Mutating a nanobody against a DUF4942 protein

The target, a DUF4942 domain-containing protein from Enterobacteriaceae (possibly one domain of it): EDGIRTMLNLLNDRHKYLSERVYGLFKALSPAHKTNKTNGFSERLIIADCISDFWRDSVSVNYRKEDYIDDLRVMLHFFAHKEFITINRTAEMLSAAYRANDCQTGDWMNVDGNLMRVKMFKNGNVHFEIHPDVAWKLNEVLA

The starting binder, a 112-residue nanobody: EVQLVESGGGLVQAGGSLRLSCVASGIDFENSILAWYRQPPGNERDWVATIILDMTSSADSVKGRFTVSRDNAKNTLYLQMNSLEPEDTATYYCWDYFHNIWGQGTLVTVSS

The two are predicted to dock like this:
């Protein structure tokens, strides 16, 4: 029964890899904070429990969320007409921002060549600010 | 098994044109994020262009000269290269983001 359903999904499901990953990001983020839009992305995204651990000069990112955040960053680079194969993992990106801010939280830091800003909090939450035009384009993929 | 196979490279004079092809197998082609990269002799691999759905993005160095496109019926990614310059000499690779897999490359040599 499950095998039949899986085969039918492969044969009949023409949904896009991109749509699946962006939809997964929306699902992973939407119930995490009341300020996230329920029908799509906004220029401010709040990801609860994004940082799983703070270390001396680095941070660890929640493994259930990191791939989705990486995909968001790929989309930002695409719409900004920038290379994305060499972008680092989100844990490395946030760790570099953490070090650049003297290993302090609570300040907005430009990341990914100014495609977005991040603000890390001691409770593990991270606020992401993205350009409104990119947020609008991501919502088109969801539609 | 996922495979990408490039073809269409060769020797061309400056100002000329070539069309590269990348035939994909084992992937959901029309839903993939696909890109062209190139590696000039003795240098690192550089991004050239990306296609997602019907949208494209290109590096500034090739904008207006190179066009990425695809044919979903043939599972083939194309790179149309016009107004070629000697600096475009490189091995060109196609790449699939979701599987992180590369083709073997096709050499383009542009003579002055």
């Amino acid at each position: 029964e499950d095998g039949i359903r899986t085969m039918l999904n492969l044969l009949n499901d023409r949904h896009k890899y991109l749509s699946e990953r962006v939809y997964g990001l929306f699902k992973a983020l939407s119930p995490a904070h009341k300020t996230n839009k329920t029908n799509g992305f906004s220029e401010r995204l709040i990801i609860a429990d994004c940082i799983s651990d703070f270390w001396r000069d680095s941070v660890s990112v929640n493994y259930r969320k990191e791939d989705y955040i990486d995909d968001l960053r790929v989309m930002l680079h695409f719409f900004a007409h920038k290379e994305f194969i060499t972008i680092n993992r989100t844990a490395e990106m946030l760790s570099a921002a953490y070090r650049a801010n003297d290993c302090q939280t609570g300040d907005w830091m430009n990341v990914d060549g100014n495609l977005m800003r991040v603000k890390m909090f001691k409770n593990g939450n991270v606020h992401f600010e993205i350009h409104p035009d990119v947020a609008w384009k991501l919502n088109e993929v969801l539609a | 098994e996922v495979q990408l196979v490039e073809s269409g490279g060769g020797l061309v004079q400056a100002g000329g044109s070539l069309r590269l092809s990348c035939v994909a197998s084992g992937i959901d082609f029309e839903n993939s994020i696909l890109a062209w990269y190139r590696q000039p002799p003795g240098n690192e691999r550089d991004w050239v262009a990306t296609i997602i759905l019907d949208m494209t993005s290109s590096a500034d160095s090739v904008k207006g000269r190179f066009t990425v496109s695809r044919d979903n019926a043939k599972n083939t990614l194309y790179l149309q290269m016009n107004s070629l310059e000697p600096e475009d000499t490189a091995t060109y690779y196609c790449w699939d983001y979701f599987h992180n897999i590369w083709g073997q490359g096709t050499l383009v040599t542009v003579s002055s």

The site on the target combines helical residues, including Leu18, Ser19, Arg21, Asp71, Val74, Met75, Phe78, Phe79, Lys137 and Val141, with loops bearing His15 to Tyr17 and Lys82 to Phe84. Numbering runs sequentially along each chain, without an antibody scheme. Every structure and binding effect here is computed, and nothing has been measured. Each round mutates the parent sequence, meaning the best binder so far.

Round 1. Q: What does M55E do in the binder's CDR2? A: Computed binding goes down. Met55 lies against the target's Phe78 and Phe79, and with glutamate the model cannot place the binder reliably. Trading a greasy side chain for a charge may be costly in this particular parent, though there is no trustworthy structure to confirm it.

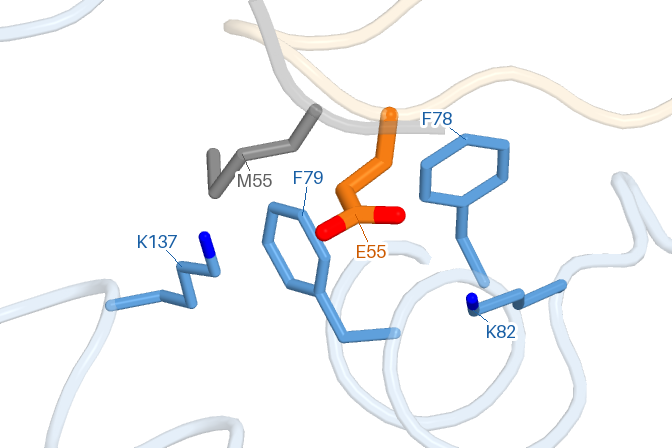
M55E near the target's Phe78, Phe79, Lys82 and Lys137, with the old side chain gray, the new one orange and target residues blue. Only one of the repeated predictions is pictured each time, with dashes for its possible hydrogen bonds; the text goes by what most predictions agree on, which may be fewer bonds.

Round 2. Q: How does N31Q/H99N, in CDR1 and CDR3, fare? A: It outperforms the parent in silico and replaces it. Gln31 keeps Asn31's contact with the target's Tyr17 and adds hydrogen bonds: backbone to backbone with Leu18, and to Ser19 and its backbone. Asn99 grazes the target's Lys16, where His99 had no steady partner. The binder's Phe98 also reaches Lys16, and its Tyr37 hydrogen-bonds to the target's Glu83. The new bonds plausibly help, but neither mutation can take the credit alone.

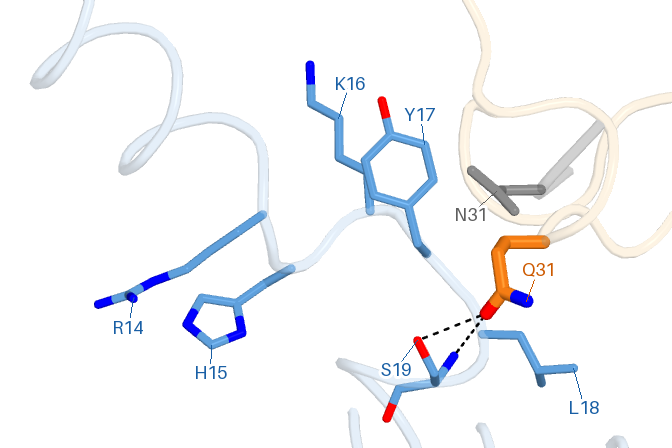
N31Q beside the target's stretch from Arg14 to Ser19.

Round 3. Q: What about I52L in CDR2? A: The modelled interaction gets stronger, and Leu52 is carried forward. Both isomers rest on the target's Leu18 and Phe78. The binder's Gln31 gains contact with Leu18, while its Ser57 loses hydrogen bonds to the target's His81 and Phe78 backbone. Leucine branches farther from the backbone and may fit this hydrophobic patch more comfortably.

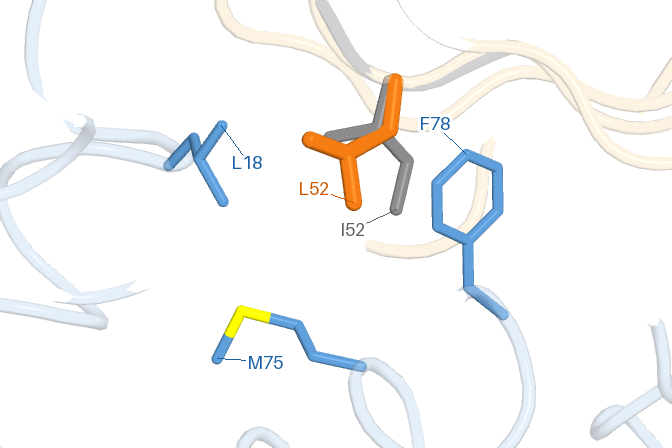
I52L with the target's Leu18, Met75 and Phe78.

Round 4. Q: How does M55E behave in the current parent? A: This time it is predicted to be tolerated, with no real gain, so Met55 stays. Methionine touches the target's Phe78, Phe79 and Lys137. Glutamate keeps Phe78, gives up Phe79 and forms a salt bridge with Lys137, while the binder's Gln31 slips off the target's Leu18. Gains and losses seem to cancel. Evidently a mutation's effect can depend on the surrounding sequence.

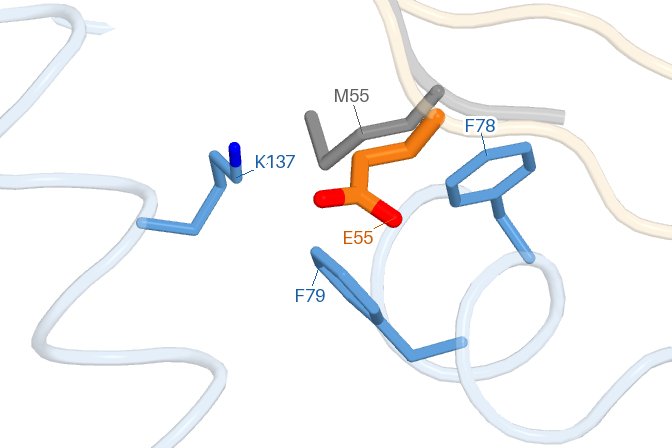
M55E facing the target's Phe78, Phe79 and Lys137.

Round 5. Q: And G26S/M55E/S57G, spanning CDR1 and CDR2? A: Computed binding goes up, and all three mutations enter the parent sequence. Glu55 lies against the target's Phe79 and Lys82, with salt bridges to Lys82 and Lys137. Gly57 only brushes Phe78 and Lys82, where serine leaned on Phe78 and His81. Ser26 adds a faint touch on the target's His15. The binder's Leu52 now also reaches Met75 and Phe79, so removing the side chain at 57 may let CDR2 settle differently. M55E alone made no difference, and the others' shares cannot be separated.

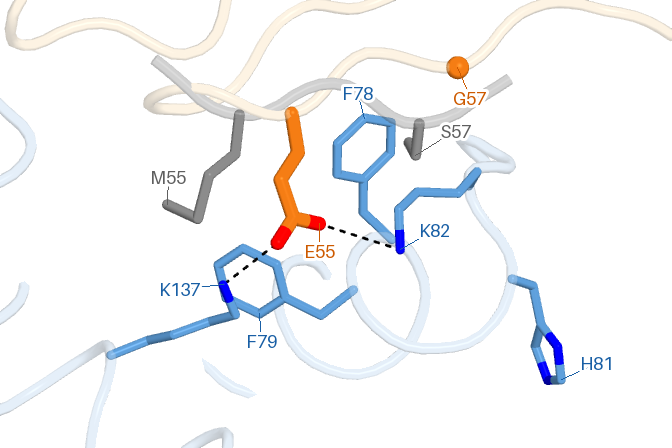
M55E and S57G among the target's Phe78, Phe79, His81, Lys82 and Lys137.

Round 6. Q: What happens with D28T in CDR1? A: The binder is less likely to bind, by the model, so Asp28 remains. Aspartate sits against the target's Tyr17, which threonine scarcely reaches. That lost contact may contribute, as may the missing charge or the effect of a branched side chain on the loop.

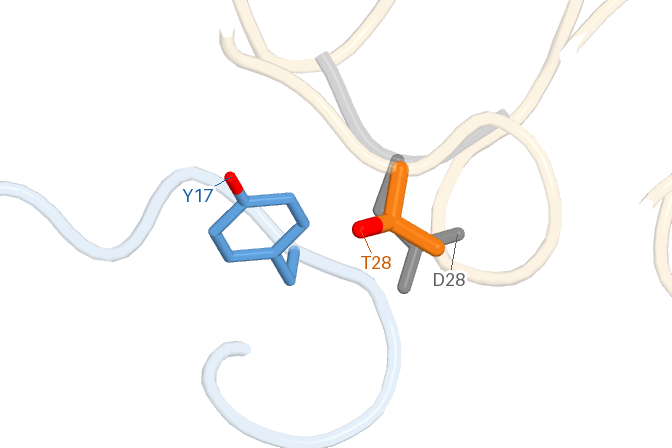
D28T next to the target's Tyr17.

Round 7. Q: How does L53F in CDR2 compare with the parent? A: It is predicted to be severely damaging and is dropped. Leu53 spans the target's Leu18 and Val141, whereas phenylalanine keeps only Leu18. In CDR3, Phe98 loses the target's Asp71, and Asn99 its hydrogen bond to the Lys16 backbone. The rigid ring probably fits poorly and shifts the binder.

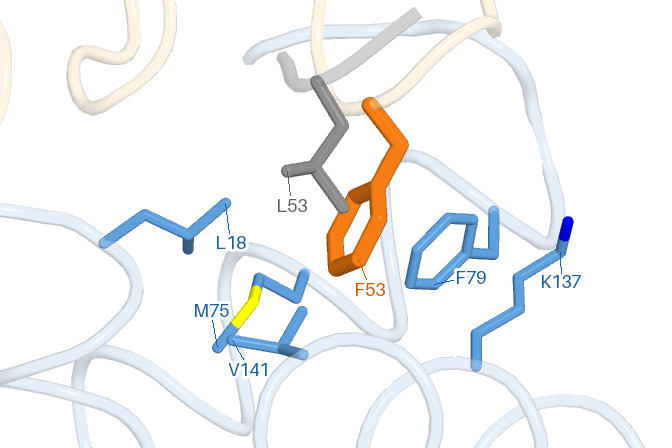
L53F amid the target's Leu18, Met75, Phe79, Lys137 and Val141.

Round 8. Q: What does D28I do in CDR1? A: It underperforms in silico, and the parent stands. Isoleucine preserves the contact with the target's Tyr17, so touching that ring is not enough. The binder's Phe98 again loses Asp71, and Asn99 its bond to the Lys16 backbone. Both replacements at 28 are uncharged and branch near the backbone, suggesting that aspartate's charge or shape matters.

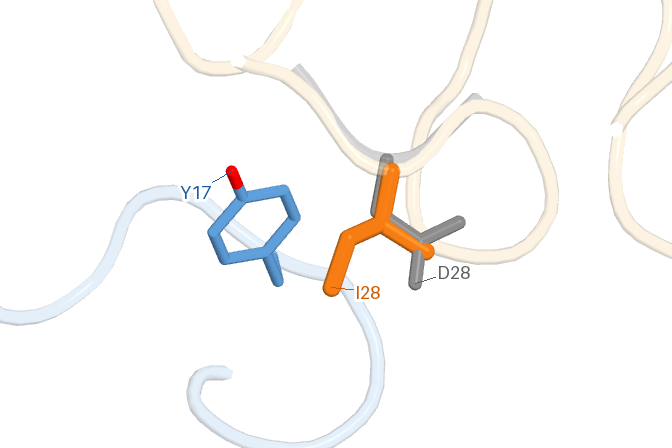
D28I alongside the target's Tyr17.

Round 9. Q: What is the effect of L52Y in CDR2? A: Computed binding drops sharply, and leucine stays. Leu52 nestles among the target's Leu18, Met75, Phe78 and Phe79, while the tyrosine variant has no dependable docked position. A long ring tipped with a hydroxyl is probably too bulky and polar for that spot.

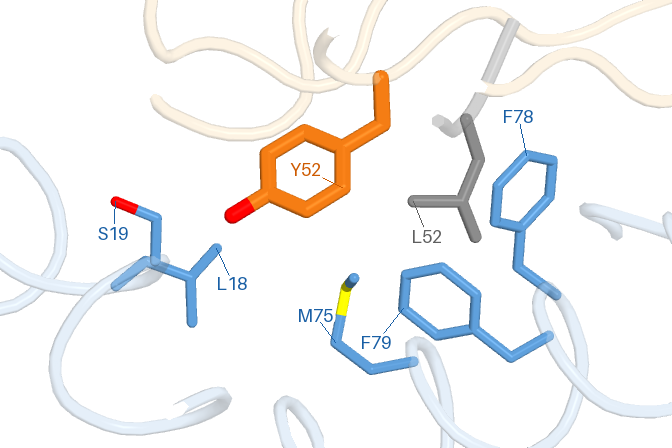
L52Y with the target's Leu18, Ser19, Met75, Phe78 and Phe79.

Round 10. Q: Where does E55S in CDR2 lead? A: The modelled interaction is essentially unchanged, and Glu55 is retained. Serine still touches the target's Phe79 but loses Lys82 and the salt bridges to Lys82 and Lys137. Those pairings seem to add little, perhaps because water competes well for such charges.

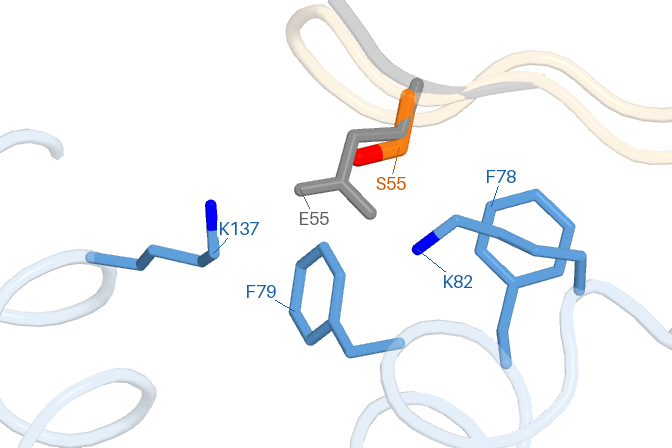
E55S near the target's Phe78, Phe79, Lys82 and Lys137.

Round 11. Q: How does the model respond to I33E in CDR1? A: The binder becomes far less likely to bind, by the model, and the mutation is discarded. Ile33 presses against the target's Phe84, but glutamate leaves the binder's placement uncertain. Burying a carboxylate against an aromatic ring would cost it its water and offer no partner in return.

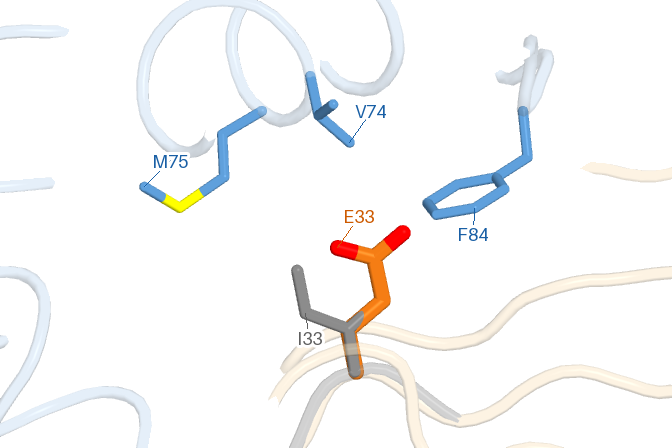
I33E laid onto the parent's pose, with the target's Val74, Met75 and Phe84.

Round 12. Q: And I33P at the same position? A: This variant underperforms badly in silico, so Ile33 stays. Again no reliable complex emerges. Proline is nonpolar, but it is short, constrains the backbone and cannot donate a backbone hydrogen bond. It may both lose the target's Phe84 and distort the end of CDR1.

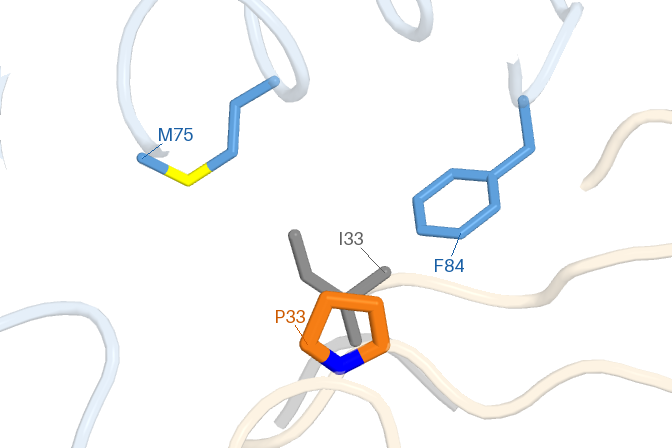
I33P beside the target's Met75 and Phe84.

Round 13. Q: What comes of F29V in CDR1? A: It is predicted to be advantageous and joins the parent sequence. Neither phenylalanine nor valine makes steady contact with the target, so direct contacts do not explain the gain. The binder's Asp60 no longer sits close to the target's like-charged Glu83, which hints at an indirect adjustment of the pose.

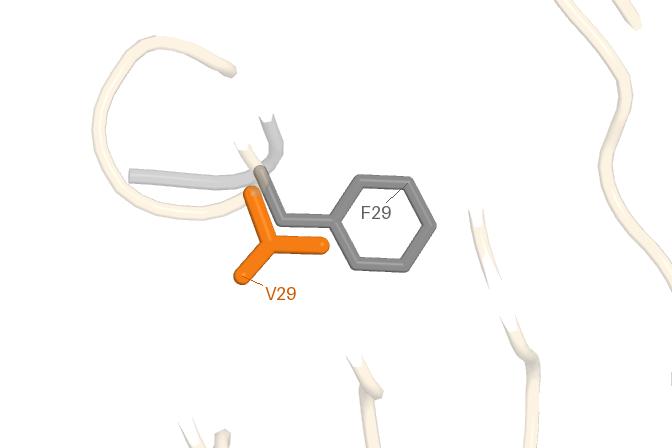
F29V, with no target residue near enough to be drawn.

Round 14. Q: How does N99Q in CDR3 turn out? A: The modelled interaction gets much weaker, and Asn99 is kept. Glutamine still touches the target's Lys16 but loses the hydrogen bond to its backbone. The binder's Phe98 comes off Asp71 and Val2 off His15, despite new CDR1 contacts with the target's Lys16 and Tyr17. An extra methylene may misplace the amide and unsettle its neighbors.

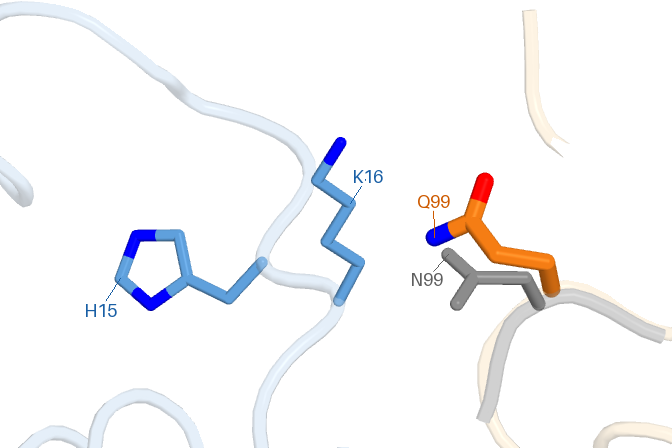
N99Q by the target's His15 and Lys16.

Round 15. Q: What does S26D/L52K/L53K do across CDR1 and CDR2? A: Computed binding falls steeply, and none of the three is adopted. The model finds no convincing arrangement for the complex. Ser26 only skims the target's His15, whereas the two leucines cover Leu18, Met75, Phe78, Phe79 and Val141. Lysines on that oily surface are the likely problem, though no mutation is isolated here.

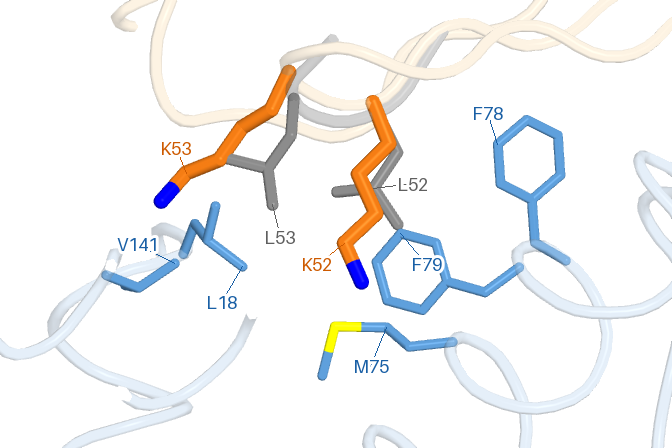
L52K and L53K laid onto the parent's pose, with the target's Leu18, Met75, Phe78, Phe79 and Val141.

Round 16. Q: What about F98Q in CDR3? A: It is predicted to be highly damaging, leaving the parent unchanged. Phe98 contacts the target's Lys16, Tyr17, Leu18, Arg21 and Asp71, and glutamine keeps only Tyr17. The binder's Gln31 also loses its hydrogen bonds to Ser19, and Asp60 moves back near the target's Glu83. A broad ring seems to support this region in a way a slim amide cannot.

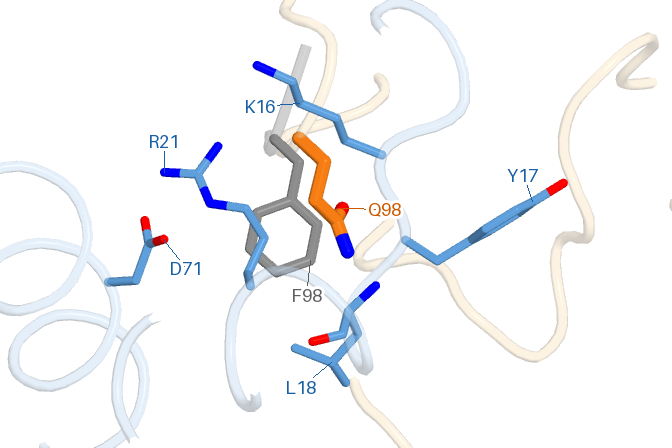
F98Q surrounded by the target's Lys16, Tyr17, Leu18, Arg21 and Asp71.

Round 17. Q: How does F98Y fare at that position? A: It performs on a par with the parent in silico, and Phe98 remains. Tyrosine holds the target's Tyr17, Leu18 and Arg21 but releases Lys16 and Asp71. The binder's Asn99 loses its bond to the Lys16 backbone, while CDR1 gains contacts with Arg14 and Tyr17 and a backbone hydrogen bond with His15. The ring appears to be what counts, with nearby contacts able to compensate for one another.

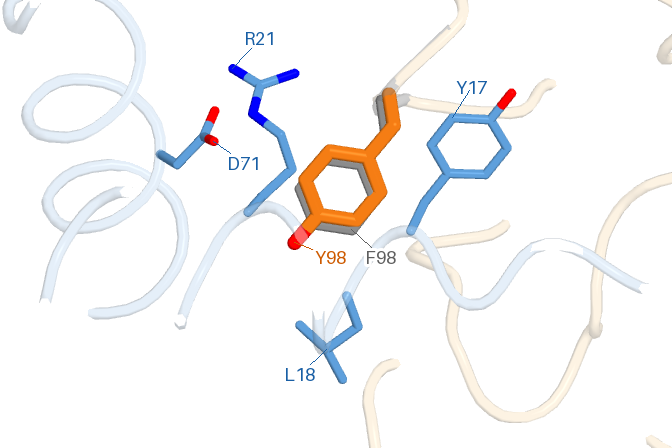
F98Y with the target's Tyr17, Leu18, Arg21 and Asp71, the parent laid onto the new pose.

Round 18. Q: What does E55L do in CDR2? A: Computed binding holds level, so Glu55 stays. Leucine keeps the contacts with the target's Phe79 and Lys82, without any salt bridges. With acidic, small polar and hydrophobic residues performing alike, position 55 looks permissive in this background.

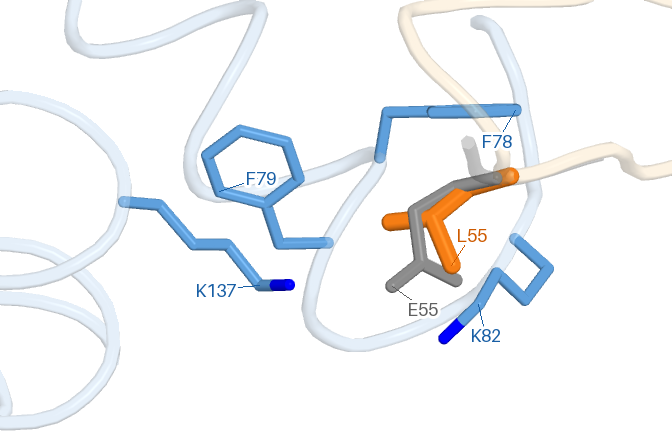
E55L near the target's Phe78, Phe79, Lys82 and Lys137.

The best design is the parent sequence set in round 13, carrying G26S/F29V/N31Q/I52L/M55E/S57G/H99N. It far outperforms the starting binder in silico, and its interface is predicted with confidence.

Its sequence: EVQLVESGGGLVQAGGSLRLSCVASSIDVEQSILAWYRQPPGNERDWVATILLDETGSADSVKGRFTVSRDNAKNTLYLQMNSLEPEDTATYYCWDYFNNIWGQGTLVTVSS

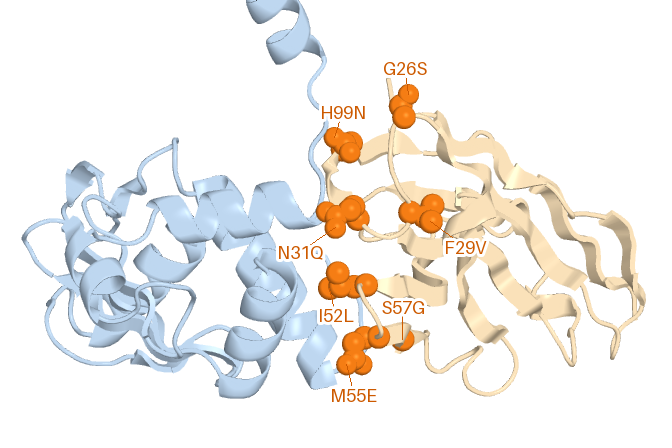
The whole final complex, with the target pale blue, the binder pale orange and side chains that differ from the start as orange spheres.

What does this target want from a binder? The predictions favor well-fitted aliphatic side chains on its hydrophobic face: leucines at binder positions 52 and 53 against the target's Leu18, Met75, Phe78, Phe79 and Val141, and isoleucine at 33 against Phe84. The binder's Trp47, Thr50, Trp95 and Tyr97 also surround Phe84, with Tyr97 hydrogen-bonding to Asp71, though none was varied.

Along the target's Lys16 to Arg21, the predictions favor an aromatic ring at binder position 98, asparagine at 99 and glutamine at 31, although Gln31 was never tested alone. In CDR1 they prefer aspartate at 28 over threonine or isoleucine, and valine at 29 over phenylalanine. Position 55 has room for variety, and its salt bridges appear optional. The changes to avoid, by the model, are aromatic rings at 52 or 53, charges on the hydrophobic face, proline at 33, and glutamine at 98 or 99.